An arginine on a helix near the target's N-terminus stands in the middle of this site, with acidic and hydrophobic side chains close by. The target is a winged helix-turn-helix transcription repressor HrcA DNA-binding domain-containing protein from Vulcanisaeta, possibly a single domain of it, and the binder is a 116-residue nanobody.

Target: MESSYDSRIRSIMQALHSLAAIDRERAIKLEDLARIVGMGVDDVKNVINKLKTLGYVNVTNDSVHLTSTAIIKLSSIYC

Starting nanobody: EVKLVESGGGLVQPGGSLRLSCAASGSLLDLLSMGWYRQTPGKQRDLVADINIVGETRYGDSVKGRFTISRDNTKNTVYLQMNSLKPEDTAVYYCYGSDFGSRHYWGQGTQVTVSS

Modelled complex:
Amino acid sequence: MESSYDSRIRSIMQALHSLAAIDRERAIKLEDLARIVGMGVDDVKNVINKLKTLGYVNVTNDSVHLTSTAIIKLSSIYC
Amino acid sequence: EVKLVESGGGLVQPGGSLRLSCAASGSLLDLLSMGWYRQTPGKQRDLVADINIVGETRYGDSVKGRFTISRDNTKNTVYLQMNSLKPEDTAVYYCYGSDFGSRHYWGQGTQVTVSS
């Protein structure tokens, strides 16, 4: 019952977690993230901007990393 | 443990409106998706509507244009506004949700009856 929209969001969050994108020094370029998850760059930017507003990611200079809050919440799921 | 608590079902006349609510509690992480399925006796559960954490929505063909789903991420609550109700909308409506780990959660269901 999972929508293709949900799998996109899950893929982005799993990739950021798996790549240890946990701070500014380890942030992943949005173009690289798009290639890794198999999405268009504009689609990734749209999802990332919404996740930023919700407090899941920080975006700086077209790079993205997980917030401390997201890292804590995801640790129980993606260990 | 995630628990889904439903409210707002009941009896309504054709052409009327109802608003369903479902609140998620007990989760350390926000649900990725929340929504509603409905079931009549002898049939499988059918998607009514769902909405994910970034606001993307899906609707079943038979409810498109009449039902509106919305989500309040600050309360982990989803709402279904049901307008222009028809007798065919009579069913048990189940709140559902999924987390980022692809686990699924179901409410106990609430009866919606559309009858004169």
């Amino acid at each position: 019952m999972e929508s293709s929209y949900d799998s996109r969001i899950r893929s982005i969050m799993q990739a950021l977690h798996s790549l240890a994108a946990i701070d500014r020094e380890r942030a992943i370029k949005l173009e690289d993230l798009a290639r890794i998850v198999g999405m268009g760059v504009d689609d990734v930017k749209n999802v990332i901007n919404k996740l930023k507003t919700l407090g899941y990611v920080n975006v700086t200079n077209d790079s993205v990393h997980l917030t401390s809050t997201a890292i804590i919440k995801l640790s129980s799921i993606y260990c | 443990e995630v628990k889904l608590v439903e409210s707002g079902g009941g009896l309504v006349q054709p052409g009327g409106s109802l608003r369903l609510s479902c609140a998620a509690s007990g989760s350390l992480l926000d649900l990725l998706s929340m929504g509603w399925y409905r079931q009549t006796p002898g049939k499988q559960r059918d998607l009514v509507a769902d909405i994910n954490i970034v606001g993307e929505t899906r609707y079943g063909d038979s409810v498109k244009g009449r039902f509106t789903i919305s989500r309040d991420n600050t309360k982990n609550t989803v709402y279904l506004q049901m307008n222009s109700l028809k007798p065919e909308d009579t069913a048990v409506y189940y709140c559902y949700g999924s987390d980022f780990g692809s686990r699924h959660y179901w409410g106990q269901g609430t009866q919606v009856t559309v009858s004169s």

Every structure and outcome here comes from computation, with no assay behind it. Residues are numbered sequentially along each chain, not by an antibody scheme.

That arginine is the target's R10, and the nanobody's CDR3 hydrogen-bonds to it through D99, F100 and S102. CDR1 spans the target from D6 to Y56 and I77, while CDR2 reaches Y5, R8, I9 and K50. Each candidate is compared with the working design, the best sequence up to that point.

## Candidate 1: D99N

According to the prediction, the D99N variant binds the target far worse than the working design. D99, in CDR3, uses its backbone to hydrogen-bond to the target's R10, and with asparagine there is no reliable pose to inspect. The shape hardly changes but the negative charge goes, which may matter near the target's basic R10 and K73.

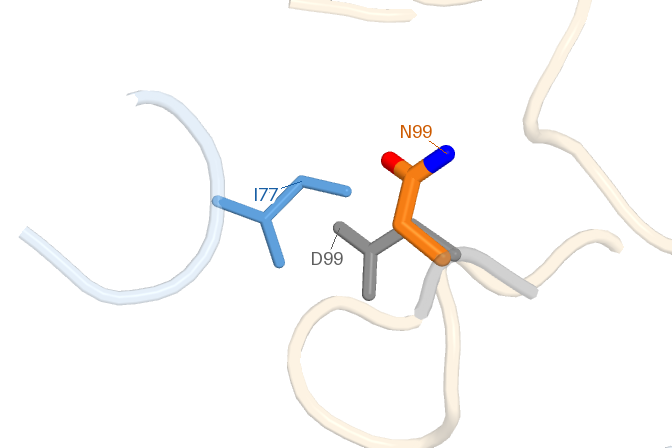
D99N near the target's I77, with the old side chain gray, the new one orange and target residues blue. In every panel, a dashed line is a polar contact in that particular model; a bond that most other predictions lack is treated as absent in the text.

## Candidate 2: V54D

With V54D installed, the nanobody is expected to be a far inferior binder. V54, in CDR2, rests against the target's I9 and K50, and the variant cannot be placed with confidence. Although a lysine could pair with aspartate, the surroundings are largely hydrophobic, and burying a charge there is probably costly.

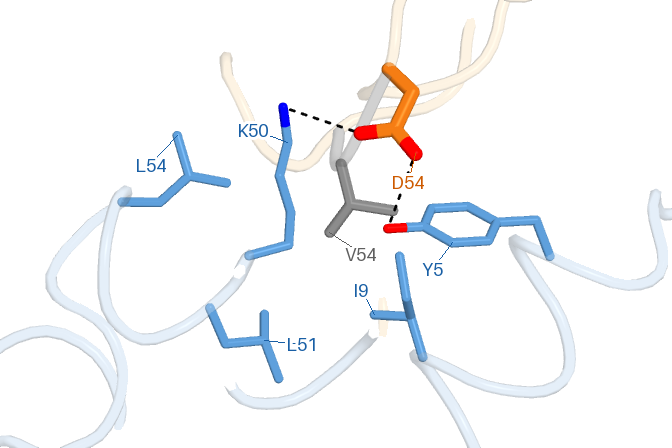
V54D with the target's Y5, I9, K50, L51 and L54.

## Candidate 3: S102E

Predicted affinity for the target after S102E is reduced. The CDR3 serine hydrogen-bonds to the target's R10. Glutamate might seem a natural partner for arginine, but it lies against the target's I77 and Y78 instead. The binder's D99 gains a salt bridge to the target's K73 and F100 gains packing against R10, yet D99 and L32 both lose their contacts with R10. The longer side chain seems to disturb the arrangement around the arginine.

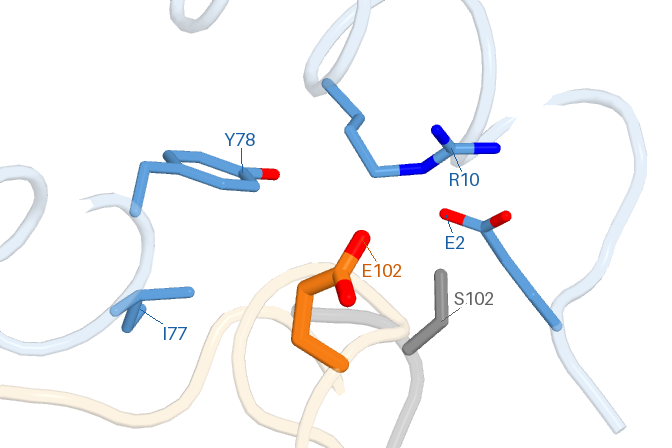
S102E with the target's E2, R10, I77 and Y78.

## Candidate 4: I53F

What I53F does, in the model, is sharply reduce binding. I53, in CDR2, leans on the target's Y56, and phenylalanine leaves the complex without a dependable pose. Both side chains are hydrophobic, so shape is the likelier problem: a rigid ring may not fit where the branched chain does.

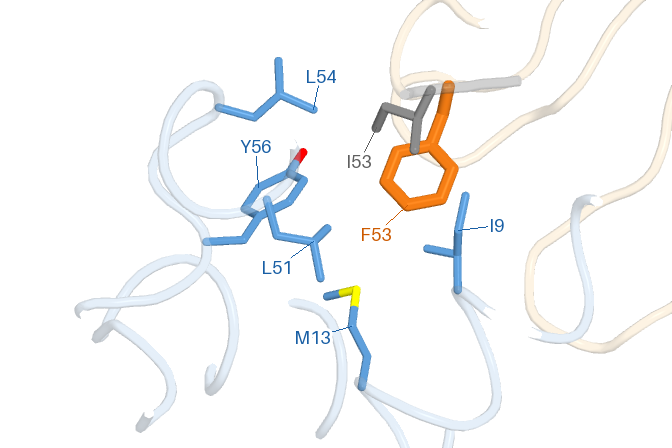
I53F with the target's I9, M13, L51, L54 and Y56.

## Candidate 5: V54I

The prediction has the V54I variant binding better than the working design. Isoleucine keeps valine's contacts with the target's I9 and K50 and extends to V47 and L51. It preserves the branch at the beta carbon and adds one carbon, apparently enough to fill more of the hydrophobic pocket where aspartate fares badly. V54I is carried forward into the working design.

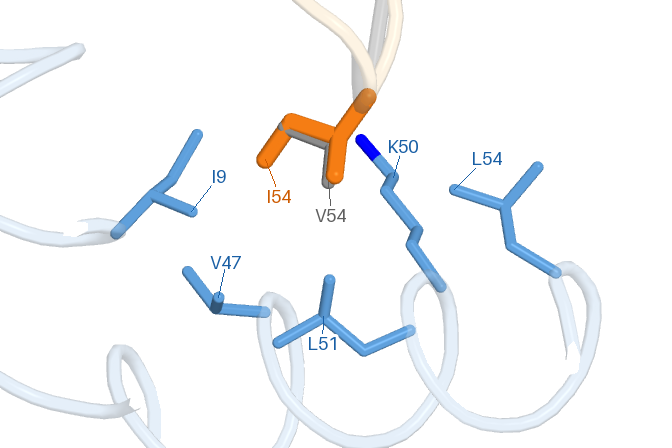
V54I with the target's I9, V47, K50, L51 and L54.

## Candidate 6: R103H

With R103H in place, the model expects a much weaker binder. R103, in CDR3, only grazes the target's S76 and I77, and histidine makes no lasting contact. The larger changes are in CDR1, where L32 leaves the target's D6, I9 and R10 while L31 settles against Y56 and K73. The arginine's marginal contacts do not explain an effect this large.

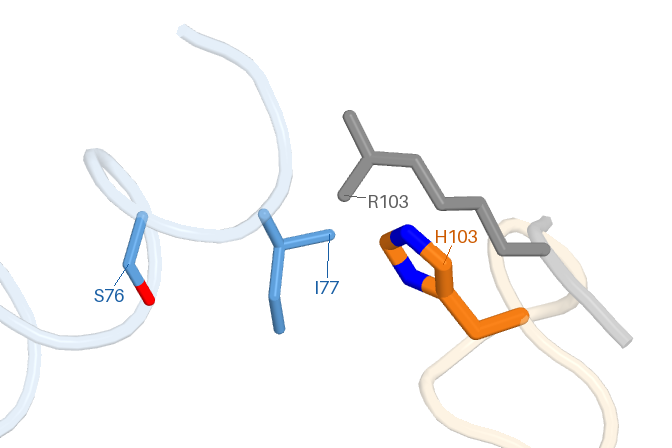
R103H with the target's S76 and I77.

## Candidate 7: D99L

Computed affinity after D99L is greatly reduced. The backbone hydrogen bond to the target's R10 disappears, and leucine finds no stable partner. CDR1 also rearranges: L32 loses the target's D6 and I9, while L28 moves against K73 and S76. Polar asparagine and nonpolar leucine both do badly here, suggesting that the carboxylate matters, perhaps through electrostatics or by holding CDR3 in shape.

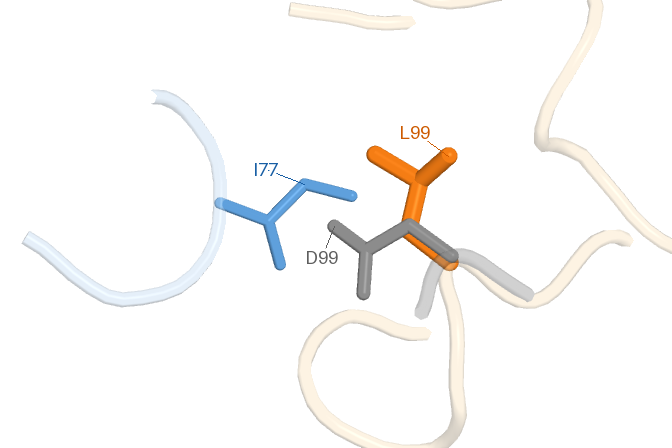
D99L near the target's I77.

## Candidate 8: I54M

The modelled effect of I54M is a large loss of binding. Isoleucine touches the target's I9, V47, K50 and L51, whereas methionine retains only K50. The pose shifts, breaking the salt bridge between the binder's D30 and the target's K73 and pulling L32 away from the target's D6 and I9. A longer, flexible, unbranched chain appears to be a poor substitute in this pocket.

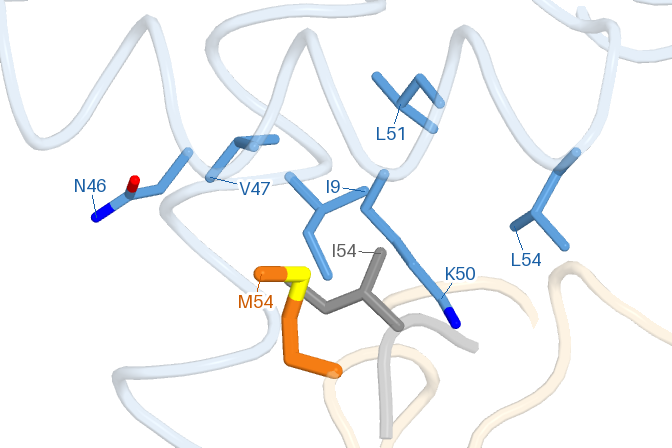
I54M with the target's I9, N46, V47, K50, L51 and L54.

## Candidate 9: I54F

According to the prediction, the I54F variant binds far worse than the working design. Isoleucine's fit among the target's I9, V47, K50 and L51 gives way to a complex too uncertain to interpret. The ring is plausibly too bulky. Taken together, the variants at this position point to a pocket that selects a compact, beta-branched hydrophobe.

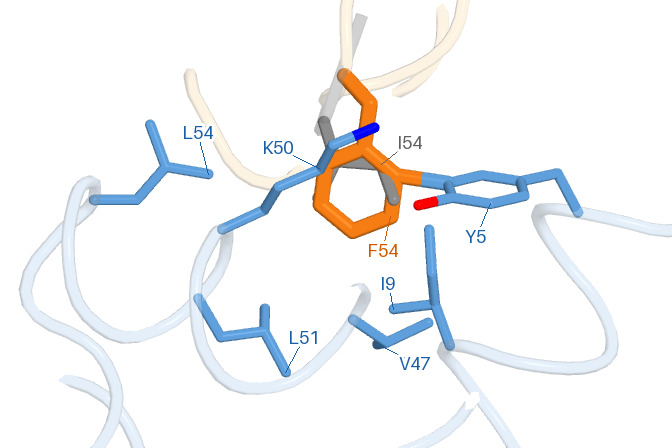
I54F with the target's Y5, I9, V47, K50, L51 and L54.

## Candidate 10: L29I

With L29I installed, the nanobody is predicted to be a roughly equivalent binder. This CDR1 position touches the target's I77 with either side chain. Moving the branch point keeps size and hydrophobicity the same, and the contact seems indifferent to that detail. The working design retains leucine.

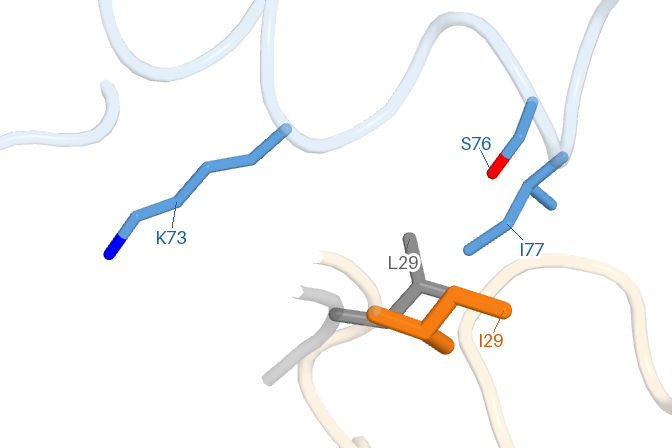
L29I with the target's K73, S76 and I77.

## Candidate 11: R103L

Expected affinity after R103L is essentially unchanged, and the mutation is not kept. Arginine's glancing contact with the target's S76 and I77 goes, and leucine has no consistent contact of its own. The positive charge therefore looks dispensable. The penalty for R103H probably reflects something particular to histidine, though the contacts do not say what.

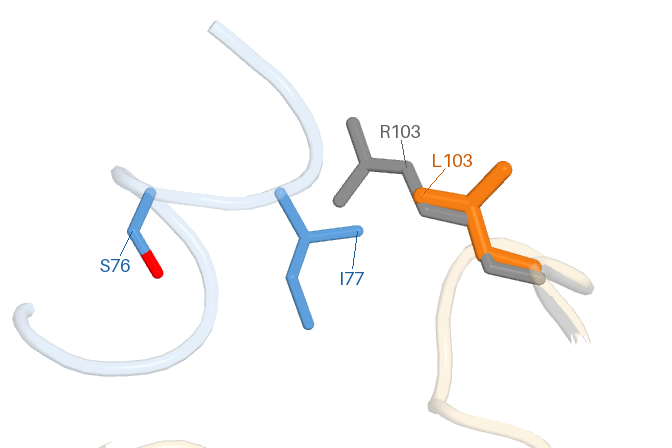
R103L with the target's S76 and I77.

## Candidate 12: L28F

What L28F does, by this prediction, is weaken binding severely. L28, in CDR1, has no regular contact with the target, whereas phenylalanine lies against its T69, I72 and K73. The pose shifts, the binder's D30 loses its salt bridge to K73, and L32 comes off the target's D6 and I9. The new patch at the edge seems to be gained at the expense of more valuable central contacts.

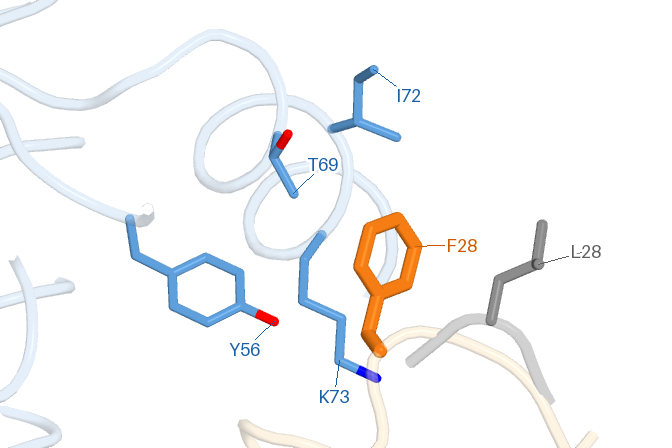
L28F with the target's Y56, T69, I72 and K73, the old binder laid onto the new pose.

## Candidate 13: H104S

In the prediction, the H104S variant binds about as well as the working design. Neither histidine nor serine at this CDR3 position engages the target consistently, so trading the ring for a small hydroxyl presumably leaves the interface alone. Histidine stays.

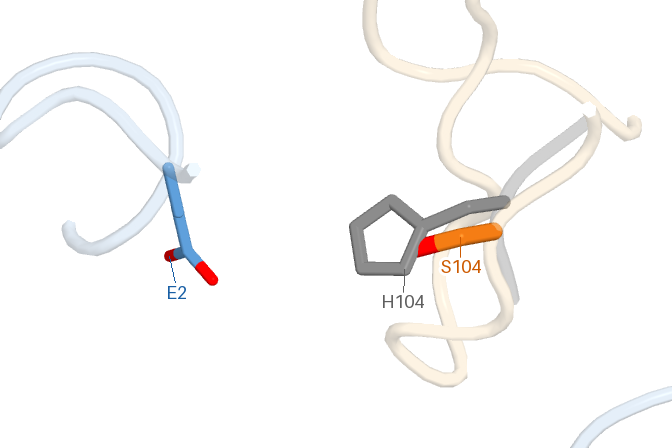
H104S near the target's E2.

## Candidate 14: F100Y

With F100Y, the nanobody is expected to bind far less well. F100, in CDR3, nestles against the target's M13, Y56 and L74, while its backbone hydrogen-bonds to R10 and Y78. Tyrosine keeps the R10 bond but loses the rest, touching the target's I77 instead. New binder contacts with the target's Y5 do not compensate. The pocket likely has neither room nor a polar partner for the added hydroxyl.

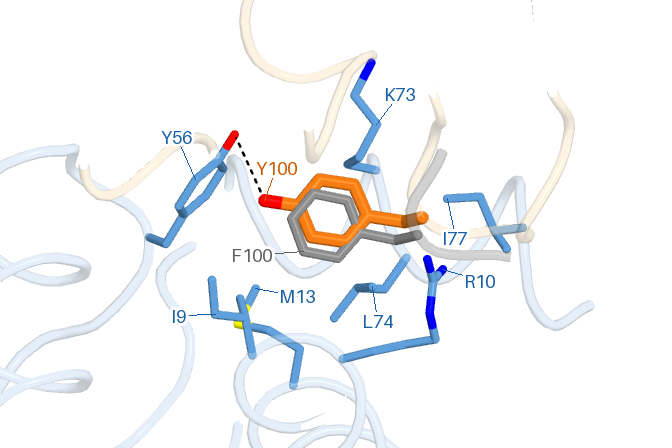
F100Y with the target's I9, R10, M13, Y56, K73, L74 and I77.

## Candidate 15: D30R

Modelled affinity after D30R is lower. D30, in CDR1, hydrogen-bonds to the target's Y56 and forms a salt bridge with K73, lying against both. Arginine turns to the target's S76 and I77 instead, and the binder's F100 loses its backbone bond to Y78. The binder's L29 takes up contact with Y56 and K73, but cannot replace the polar interactions. Reversing the charge beside a lysine is the likely cost.

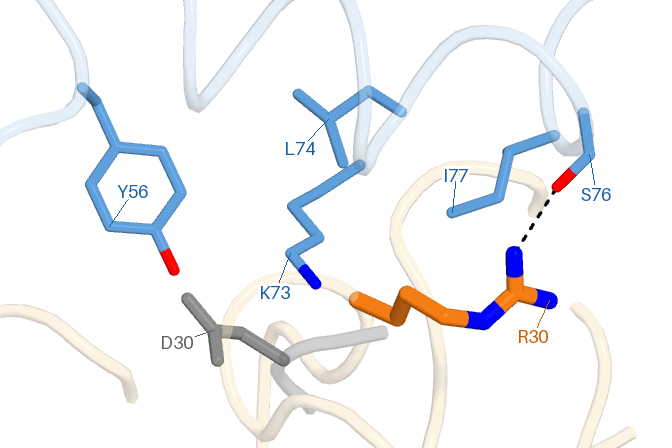
D30R with the target's Y56, K73, L74, S76 and I77.

## Candidate 16: L29S

The predicted effect of L29S is to boost binding. Serine still touches the target's I77, and the binder's D99 and R103 now rest against that residue too, although N52 loses contact with the target's I9. Since isoleucine changes little here, reduced bulk may be what helps, letting CDR3 close in on I77. L29S joins V54I in the working design.

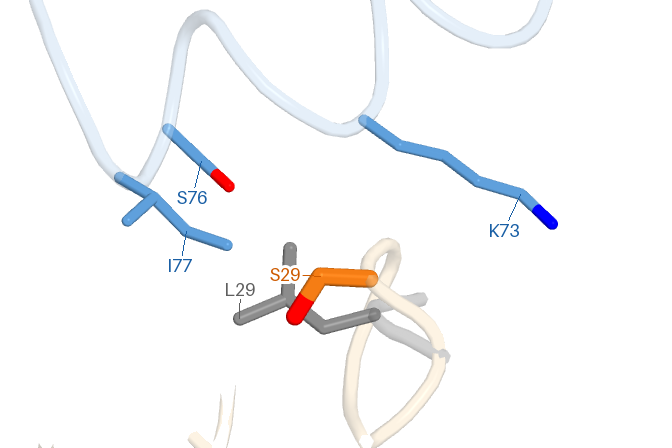
L29S with the target's K73, S76 and I77.

## Candidate 17: L32N

According to the prediction, the L32N variant binds worse than the working design. L32, in CDR1, lies across the target's D6, I9 and R10. Asparagine keeps I9 and hydrogen-bonds to the D6 backbone, but gives up R10. In CDR2, N52 loses its hydrogen bond to D6, and I53 trades the target's L54 and Y56 for I9. A nonpolar side chain seems better suited to covering this stretch of helix.

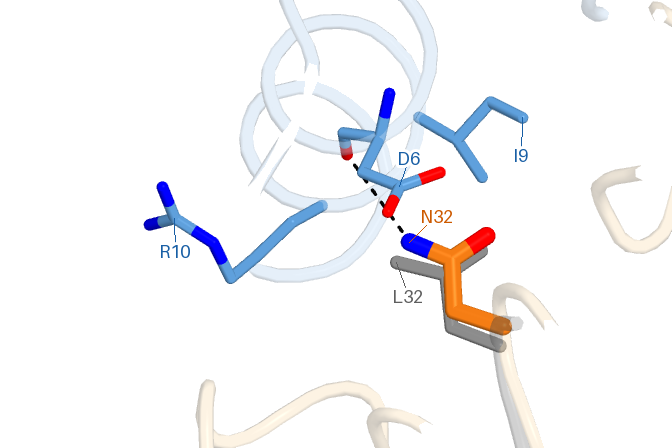
L32N with the target's D6, I9 and R10.

## The final design and what the target favors

The best design overall is L29S+V54I. It is predicted to bind far better than the starting nanobody, with a moderately confident modelled interface.

Final nanobody: EVKLVESGGGLVQPGGSLRLSCAASGSLSDLLSMGWYRQTPGKQRDLVADINIIGETRYGDSVKGRFTISRDNTKNTVYLQMNSLKPEDTAVYYCYGSDFGSRHYWGQGTQVTVSS

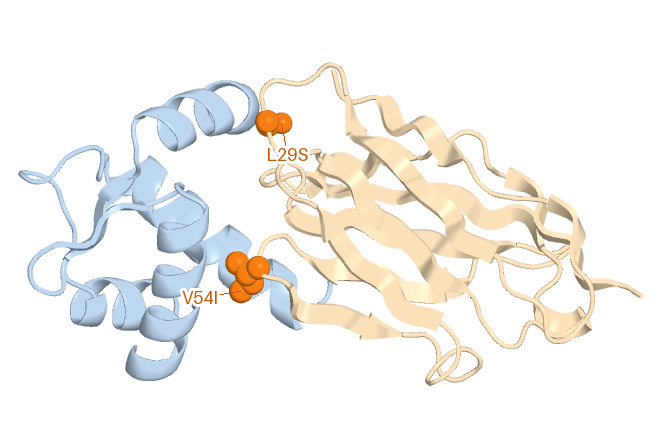
The whole final complex, target pale blue and binder pale orange, with the side chains changed by L29S+V54I as orange spheres.

The predictions favor closely fitted hydrophobes at the center. Binder position 54 does best with isoleucine among the target's I9, V47, K50 and L51. Position 100 prefers phenylalanine to tyrosine against the target's M13, Y56 and L74. The binder's I53 beside the target's Y56, and L32 across D6, I9 and R10, are also worth keeping.

Around these, the predictions favor aspartate at binder position 30 for the target's Y56 and K73, aspartate at 99 and serine at 102 near R10, and a small serine at 29 beside I77. The binder's S33 and N52 bond to the target's D6 and its E56 pairs with R8, though none is varied here. Binder position 104 tolerates serine, and 103 tolerates leucine but not histidine.

The mutations to avoid, on these predictions, add a ring at binder positions 28, 53 or 54, put a charge or a long flexible chain at 54, add polarity at 32 or 100, remove either aspartate, or place glutamate at 102. New contacts deserve suspicion whenever they come with the binder's L32 lifting off the target's first helix.